Substitutions in a minibinder against ribonuclease P protein component

The target is the ribonuclease P protein component from Alphaproteobacteria: MIHLQHRADFLRAAKAPYAARTGVVVQARPREDDSSDIRVGFTATKKVGNAVVRNRVKRRLREAARSLLPDLGRPGHDYVFIARAGTFDRPWQALLDDVKAALIRLGANKPARAEP

The starting binder is: NSSKKYIKKLNKLFKELDKADEEEANKIARKIRIVMVDFLEEIEKEGDEEGKKILKNKIKRALNYAAKFSKEKEEEQEVIFDHLLDLLE

Here is the predicted structure of the unmutated complex.
Amino acid sequence: MIHLQHRADFLRAAKAPYAARTGVVVQARPREDDSSDIRVGFTATKKVGNAVVRNRVKRRLREAARSLLPDLGRPGHDYVFIARAGTFDRPWQALLDDVKAALIRLGANKPARAEP
Amino acid sequence: NSSKKYIKKLNKLFKELDKADEEEANKIARKIRIVMVDFLEEIEKEGDEEGKKILKNKIKRALNYAAKFSKEKEEEQEVIFDHLLDLLE
Repeated sequence: MIHLQHRADFLRAAKAPYAARTGVVVQARPREDDSSDIRVGFTATKKVGNAVVRNRVKRRLREAARSLLPDLGRPGHDYVFIARAGTFDRPWQALLDDVKAALIRLGANKPARAEP
Repeated sequence: NSSKKYIKKLNKLFKELDKADEEEANKIARKIRIVMVDFLEEIEKEGDEEGKKILKNKIKRALNYAAKFSKEKEEEQEVIFDHLLDLLE
């Protein structure tokens, strides 16, 4: 997976459409470049916990994203996965289901639905 | 000076938020989020420390207001605004 490198990328994603589930909030930003790459960022606020807790929740979201983005990710998009308090202890299958549902909802904005 | 336009937009949206029912409040919170991100990007580009202090206080106000709605929607909005606060540092 190609990771977001810069704070500015997270800022731009912060105004993008998002989908919220119990274990995650996912932001999806269409880029205005020529690349079809899918880029990813993982974050957890200080309210989620200390550094150990934040690293664990980011790792869990990273593994879920690696499993699901090949099939459900849209080319040319930046995805930001934001951990919630519940991410730490969420059963693995439930966390996968959360990420899957968020990605499916974010993908529902396909251009074909904008037909007159 | 460019900060003044963002502050005016936010103050207007907060006045609208004060009067809104829950469904309209969610739409206004989305507009507030977009304006806050645009303001934050400008703050970063120009190193506007005064604007940074003002935006931090506006985000905290949004967090307090979001905590007064239905718990499910407030928890969602809290994650979003808390993320913005974390980005501002």

All structures and binding effects here are computed, not measured.

Are the binder substitutions valine 37 to tryptophan and glutamate 41 to glutamine tolerated without loss of predicted affinity? In helix 2, Val37 packs against target Ala14 and Lys15, while Glu41 touches Leu11 and forms a salt bridge with Lys15.

Result: No, predicted affinity falls sharply. No reliable bound structure emerges. Tryptophan may be too bulky here, but the lost charge could also matter.

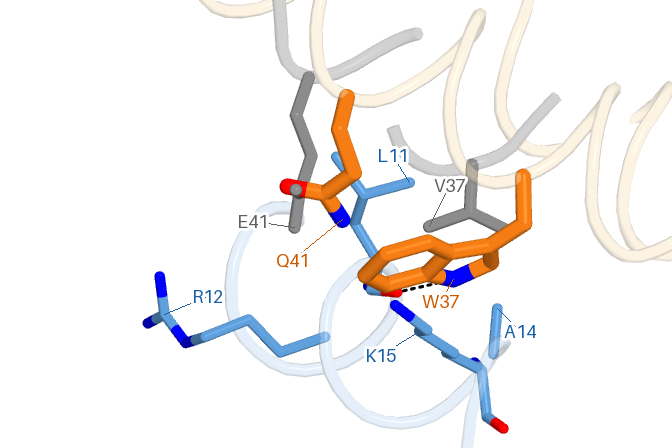
Valine 37 to tryptophan and glutamate 41 to glutamine near target Leu11, Ala14 and Lys15, with old side chains gray, new ones orange and target residues blue. Here and below, any dashes link polar atoms that lie close in one sampled model; a bond that most other predictions lack is treated as absent in the text.

Does arginine 33 to tyrosine, with glutamate 41 to glycine, give the target a stronger predicted partner? Arg33 hydrogen-bonds to the target backbone at Ala14, Lys15 and Ala16 and rests on Tyr18. Glu41 pairs with target Lys15.

Result: No, it is predicted to be a much weaker one. Tyr33 holds only Ala14, Gly41 forms no salt bridge, and binder Gln77 and Leu87 lose contacts with target Tyr18 and Leu11, respectively. Glycine may also destabilize the helix.

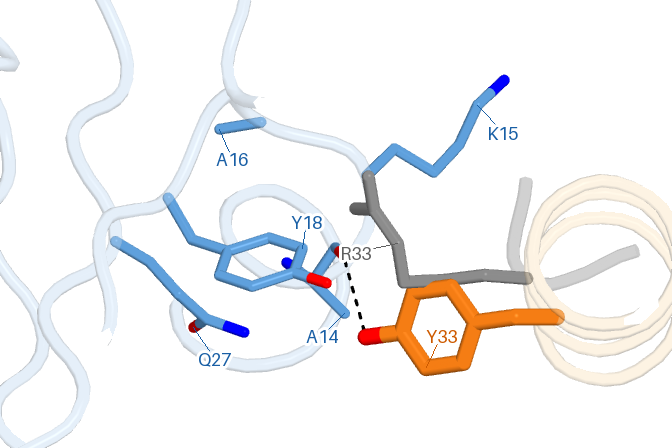
Arginine 33 to tyrosine near target Ala14, Lys15, Ala16 and Tyr18.

Would one anticipate weaker predicted binding from arginine 33 to isoleucine alone, replacing the side chain that grips the target backbone from Ala14 to Ala16?

Result: Yes, weaker binding is predicted. Ile33 only grazes Ala14. Binder Arg30 takes over the hydrogen bonds, but Val37 loses its packing on target Ala14. A short, nonpolar side chain seems a poor match for this exposed backbone.

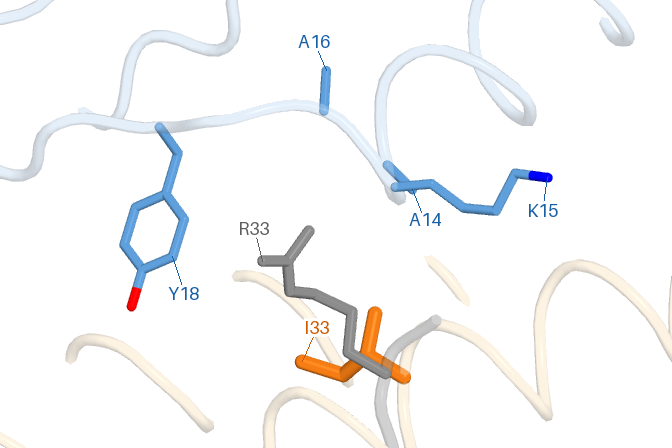
Arginine 33 to isoleucine near target Ala14, Lys15, Ala16 and Tyr18.

With glutamate 75 to histidine and aspartate 86 to glutamate, does predicted binding go down? In helix 4, Glu75 barely reaches target Arg84, and Asp86 lies against Thr45.

Result: No, it is predicted to hold steady. His75 remains peripheral. The longer Glu86 keeps Thr45 and adds a hydrogen bond to the target's Lys46 backbone, without evident benefit.

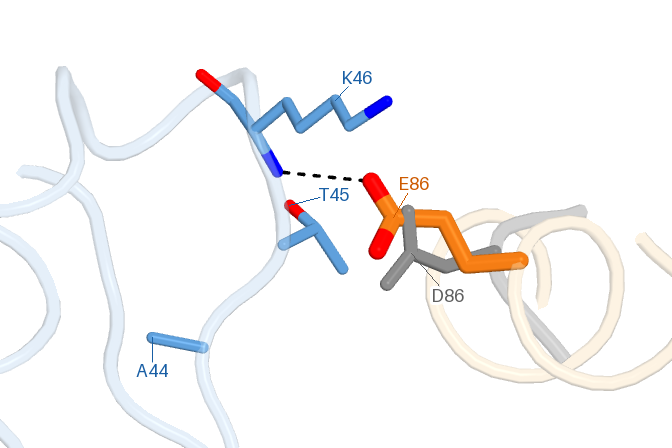
Aspartate 86 to glutamate near target Thr45 and Lys46.

Is the leucine 40 to isoleucine variant predicted to be worse at binding? Leu40, in helix 2, packs against target Leu11.

Result: No, it is predicted to be better and becomes the best design so far. Ile40 also meets Leu11, so the contacts do not explain the gain, though its branching may fit more snugly.

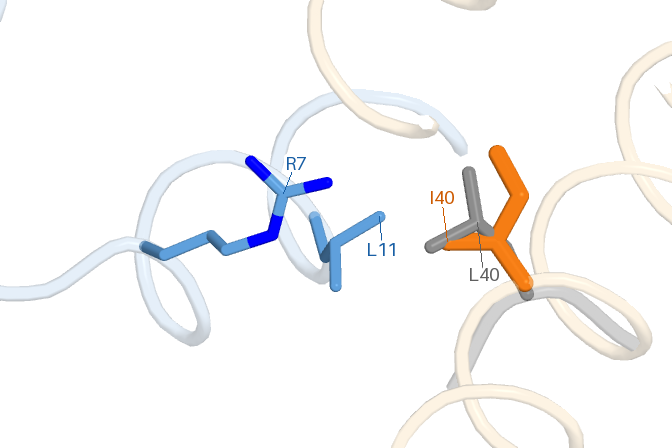
Leucine 40 to isoleucine near target Arg7 and Leu11.

Are leucine 84 to tryptophan and leucine 88 to tyrosine tolerated? These helix 4 leucines only brush target Ala14 and Arg7, respectively.

Result: No, predicted affinity drops greatly, and the binder cannot be placed with confidence. One or both rings may crowd the interface or disturb the binder's own packing.

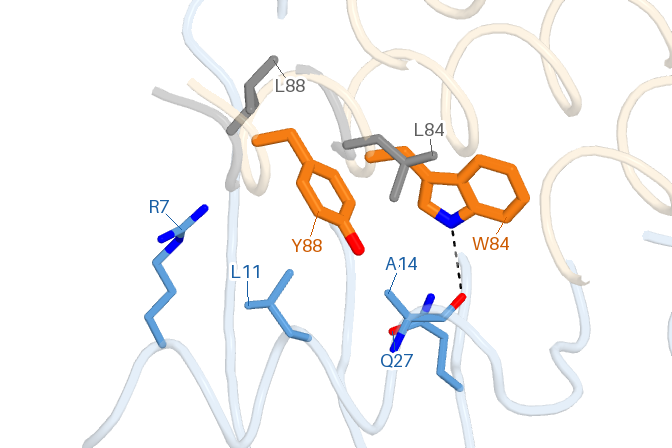
Leucine 84 to tryptophan and leucine 88 to tyrosine near target Arg7, Leu11 and Ala14.

Does glutamate 75 to aspartate, with glutamate 76 to tryptophan, make a stronger predicted partner? Glu75 skims target Arg84. Glu76 hydrogen-bonds to Tyr18 and packs against it and Ala20.

Result: No, a weaker one is predicted. Asp75 forms a salt bridge with Arg84, and binder Glu78 replaces Asp82 in pairing with target Lys47. Trp76 keeps the packing but loses the hydrogen bond, a plausible cause of the decline.

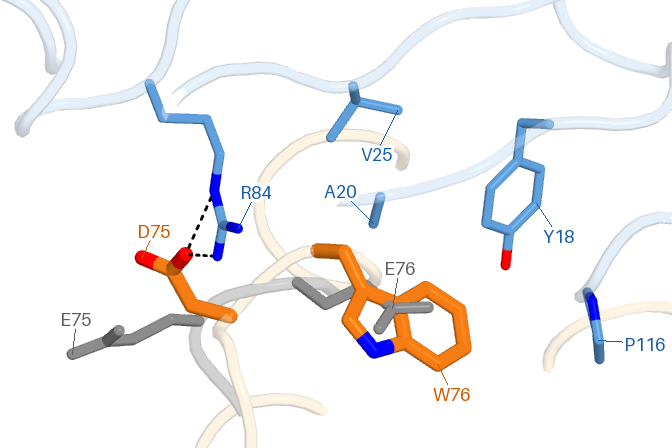
Glutamate 75 to aspartate and glutamate 76 to tryptophan near target Tyr18, Ala20 and Arg84.

Would one anticipate weaker predicted binding from glutamate 41 to methionine with isoleucine 80 to leucine? In the best design so far, Glu41 scarcely touches target Leu11, Arg12 and Lys15, while Ile80 packs against Tyr18.

Result: No, better binding is predicted, and both substitutions are kept. Met41 packs against Leu11 and Arg12, and Leu80 stays on Tyr18. Added hydrophobic contact may help, though neither substitution is tested alone. Binder Arg33 loses its hydrogen bonds to the target backbone, so these appear dispensable here.

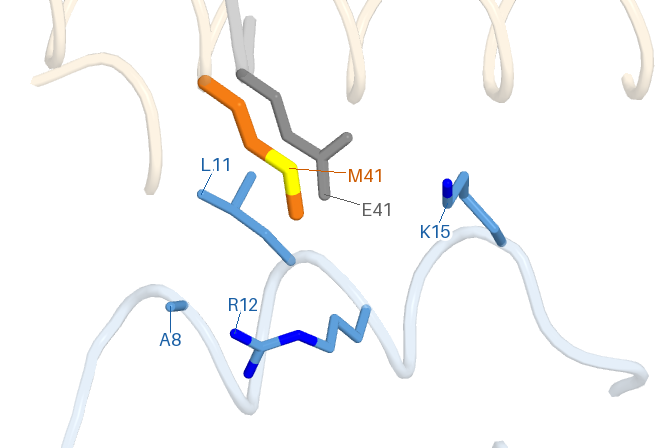
Glutamate 41 to methionine near target Leu11, Arg12 and Lys15.

With isoleucine 34 to threonine and histidine 83 to asparagine, does predicted binding drop? Ile34 touches target Lys15, and His83 lies on the strand residues Thr43 and Ile82.

Result: No, it is expected to stay about level. Thr34 keeps Lys15, and Asn83 keeps Ile82 but not Thr43. Both positions seem to accept smaller polar residues.

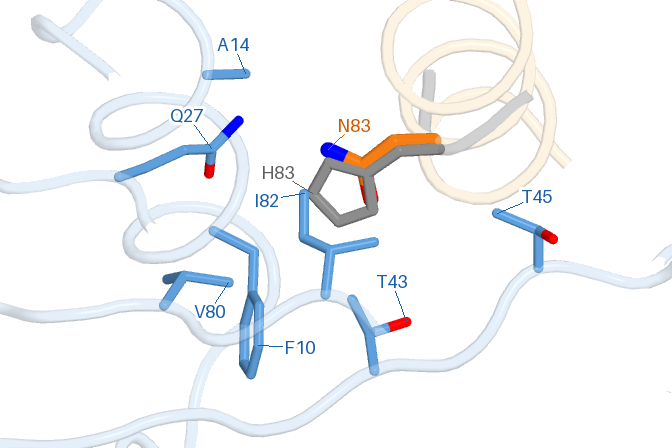
Histidine 83 to asparagine near target Thr43 and Ile82.

Is the glutamate 75 to lysine variant predicted to bind worse? Glu75 now forms a salt bridge with target Arg84.

Result: No, it is predicted to be equivalent. Lys75 hardly touches Arg84, while binder Val79 gains packing there. The bridge probably contributes little, or the packing offsets its loss.

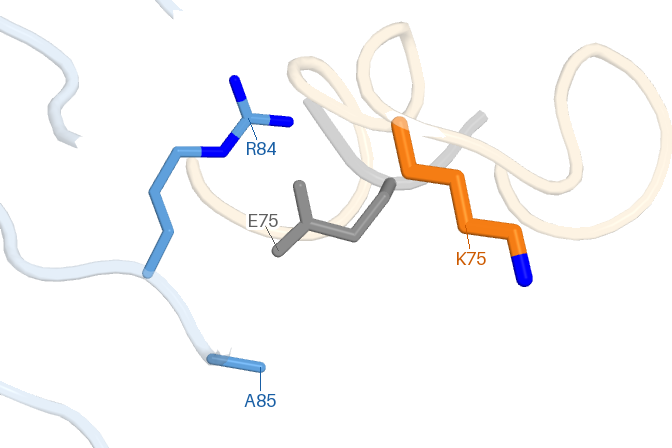
Glutamate 75 to lysine near target Arg84 and Ala85.

Is glutamate 44 to aspartate tolerated? Glu44, in helix 2, forms a salt bridge with target Arg7.

Result: Yes, with predicted affinity essentially unchanged. Asp44 keeps the bridge, presumably because the flexible arginine can reach either acid.

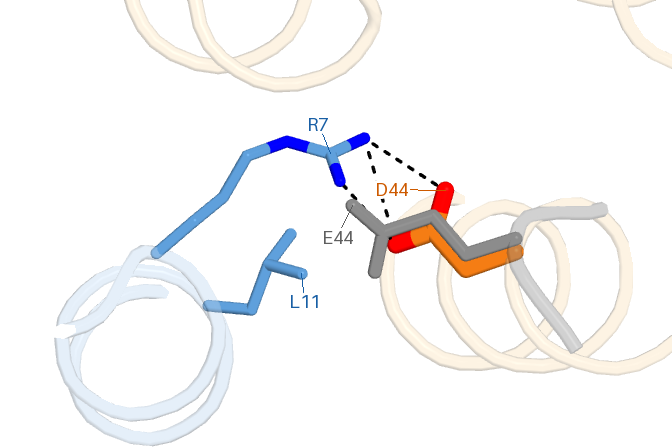
Glutamate 44 to aspartate near target Arg7 and Leu11.

Does arginine 33 to lysine, with valine 37 to leucine, yield a stronger predicted partner? Arg33 now just brushes target Tyr18, and Val37 packs against Leu11 and Lys15.

Result: No, it is predicted to be a weaker one. Lys33 hydrogen-bonds to the Ala14 backbone, Leu37 trades Leu11 for Ala14, and binder Gln77 loses its hydrogen bond to target Tyr18. Extra bulk at 37 may shift the binder, though the lysine could share responsibility.

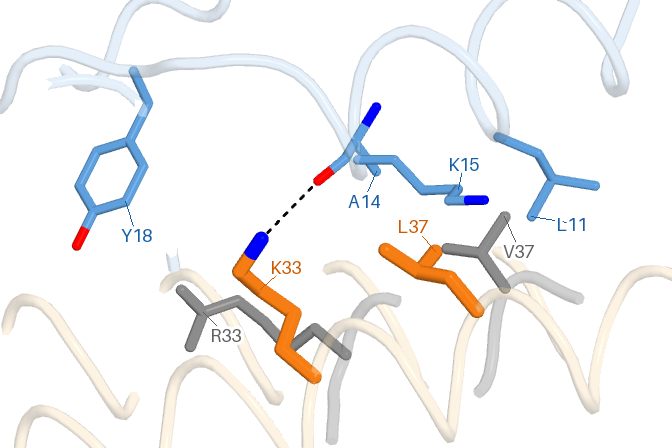
Arginine 33 to lysine and valine 37 to leucine near target Leu11, Ala14, Lys15 and Tyr18.

Would one anticipate weaker predicted binding from glutamate 75 to arginine with leucine 88 to glutamine? Glu75 pairs with target Arg84, and Leu88 grazes Arg7.

Result: No, comparable binding is expected. Neither new residue makes much contact. Binder Val79 gains packing on target Arg84, and binder Asp82 a hydrogen bond to target Thr45, which may offset the lost bridge.

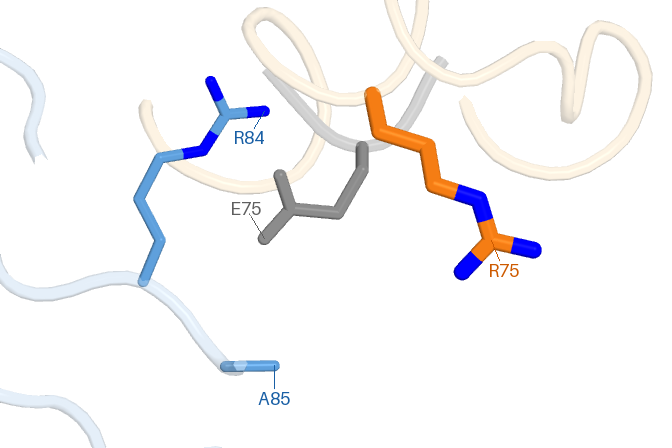
Glutamate 75 to arginine near target Arg84 and Ala85.

With glutamate 44 to aspartate and histidine 83 to leucine, does predicted binding go down? Glu44 pairs with target Arg7, and His83 rests on Thr43 and Ile82.

Result: No, it is predicted to hold steady. Asp44 retains the bridge, Leu83 keeps only Ile82, and binder Val79 slips off target Val25. Position 83 apparently accepts both polar and nonpolar residues.

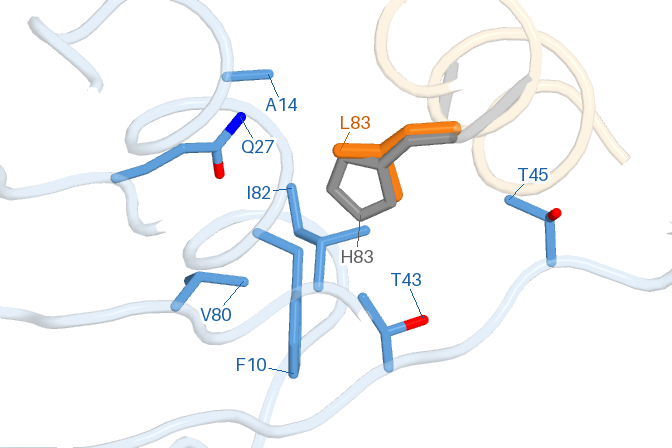
Histidine 83 to leucine near target Thr43 and Ile82.

Is the variant with valine 37 to alanine and glutamate 44 to phenylalanine predicted to bind worse? Val37 touches target Leu11 and Lys15, and Glu44 pairs with Arg7.

Result: No, it is predicted to be better, and both substitutions carry forward. Ala37 keeps Lys15, while Phe44 packs against Arg7. Aromatic rings often stack well on arginine, and alanine may let the helix sit closer, but their contributions cannot be separated.

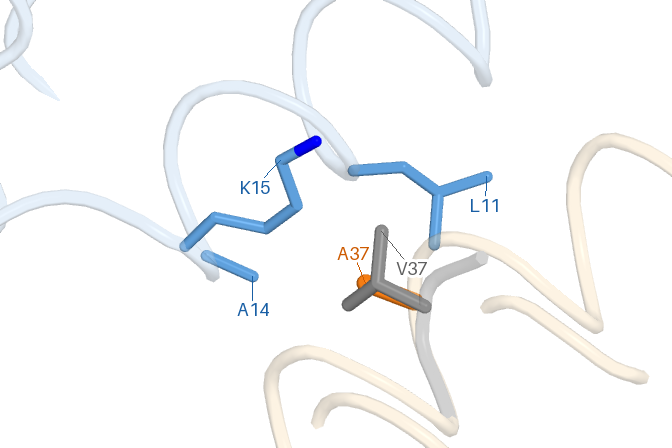
Valine 37 to alanine near target Leu11, Ala14 and Lys15.

Are phenylalanine 39 to leucine and aspartate 86 to glutamate tolerated? Phe39 has no consistent target contact, and Asp86 now only skims target Thr45.

Result: Yes, predicted affinity is about the same. Leu39 likewise makes no lasting contact. Glu86 packs against Thr45, and binder Asp38 against target Lys15, apparently adding little.

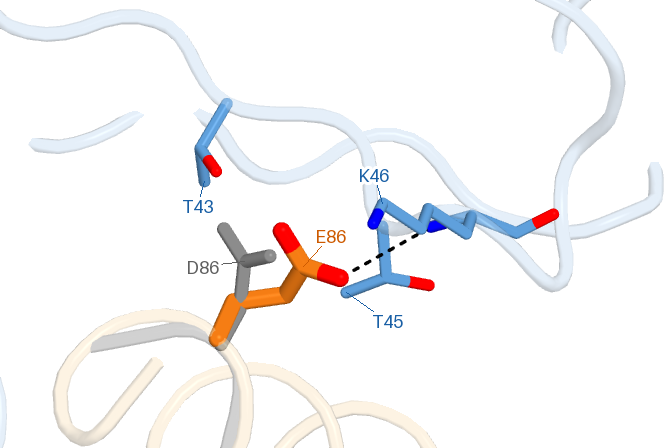
Aspartate 86 to glutamate near target Thr43, Thr45 and Lys46.

The best design overall carries Ala37, Ile40, Met41, Phe44 and Leu80. It has a confidently modelled interface and is predicted to bind far better than the starting design: NSSKKYIKKLNKLFKELDKADEEEANKIARKIRIVMADFIMEIFKEGDEEGKKILKNKIKRALNYAAKFSKEKEEEQEVLFDHLLDLLE

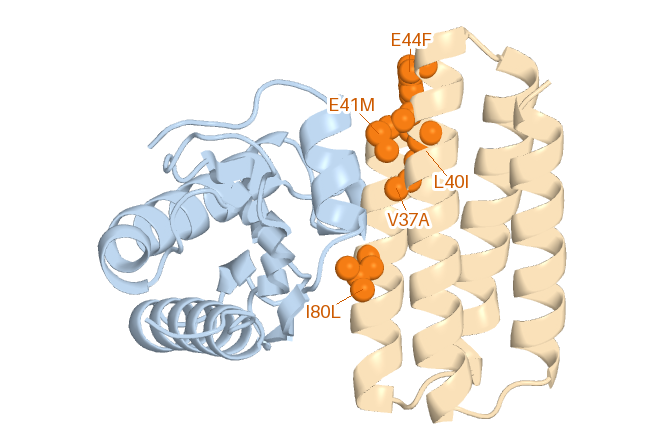
The final complex, with the target pale blue, the binder pale orange and side chains that differ from the start as orange spheres.

Against the target helix bearing Arg7, Leu11 and Lys15, the predictions favor a largely hydrophobic face: isoleucine at binder position 40 and, judging from paired substitutions, a small residue at 37, methionine at 41 and phenylalanine at 44. Binder Leu87 covers target Phe10 and Leu11. At the polar edge, binder Asp38 pairs with target Lys15, and binder Arg30 hydrogen-bonds to the nearby backbone.

Along the target's strands, the favored design surrounds Tyr18 with hydrogen-bonding Glu76 and Gln77 and hydrophobic Leu80. Binder Val79 covers target Val25 and Ile82, and binder Asp82 pairs with target Lys47. Of these binder residues, only 76 and 80 are varied. Binder positions 34, 39, 75, 83 and 86 appear permissive.

The predictions argue against replacing binder Arg33, especially with isoleucine. Less certainly, because these substitutions come in pairs, they disfavor larger residues at 37, glutamine or glycine at 41, tryptophan at 76, and large rings at 84 and 88 together.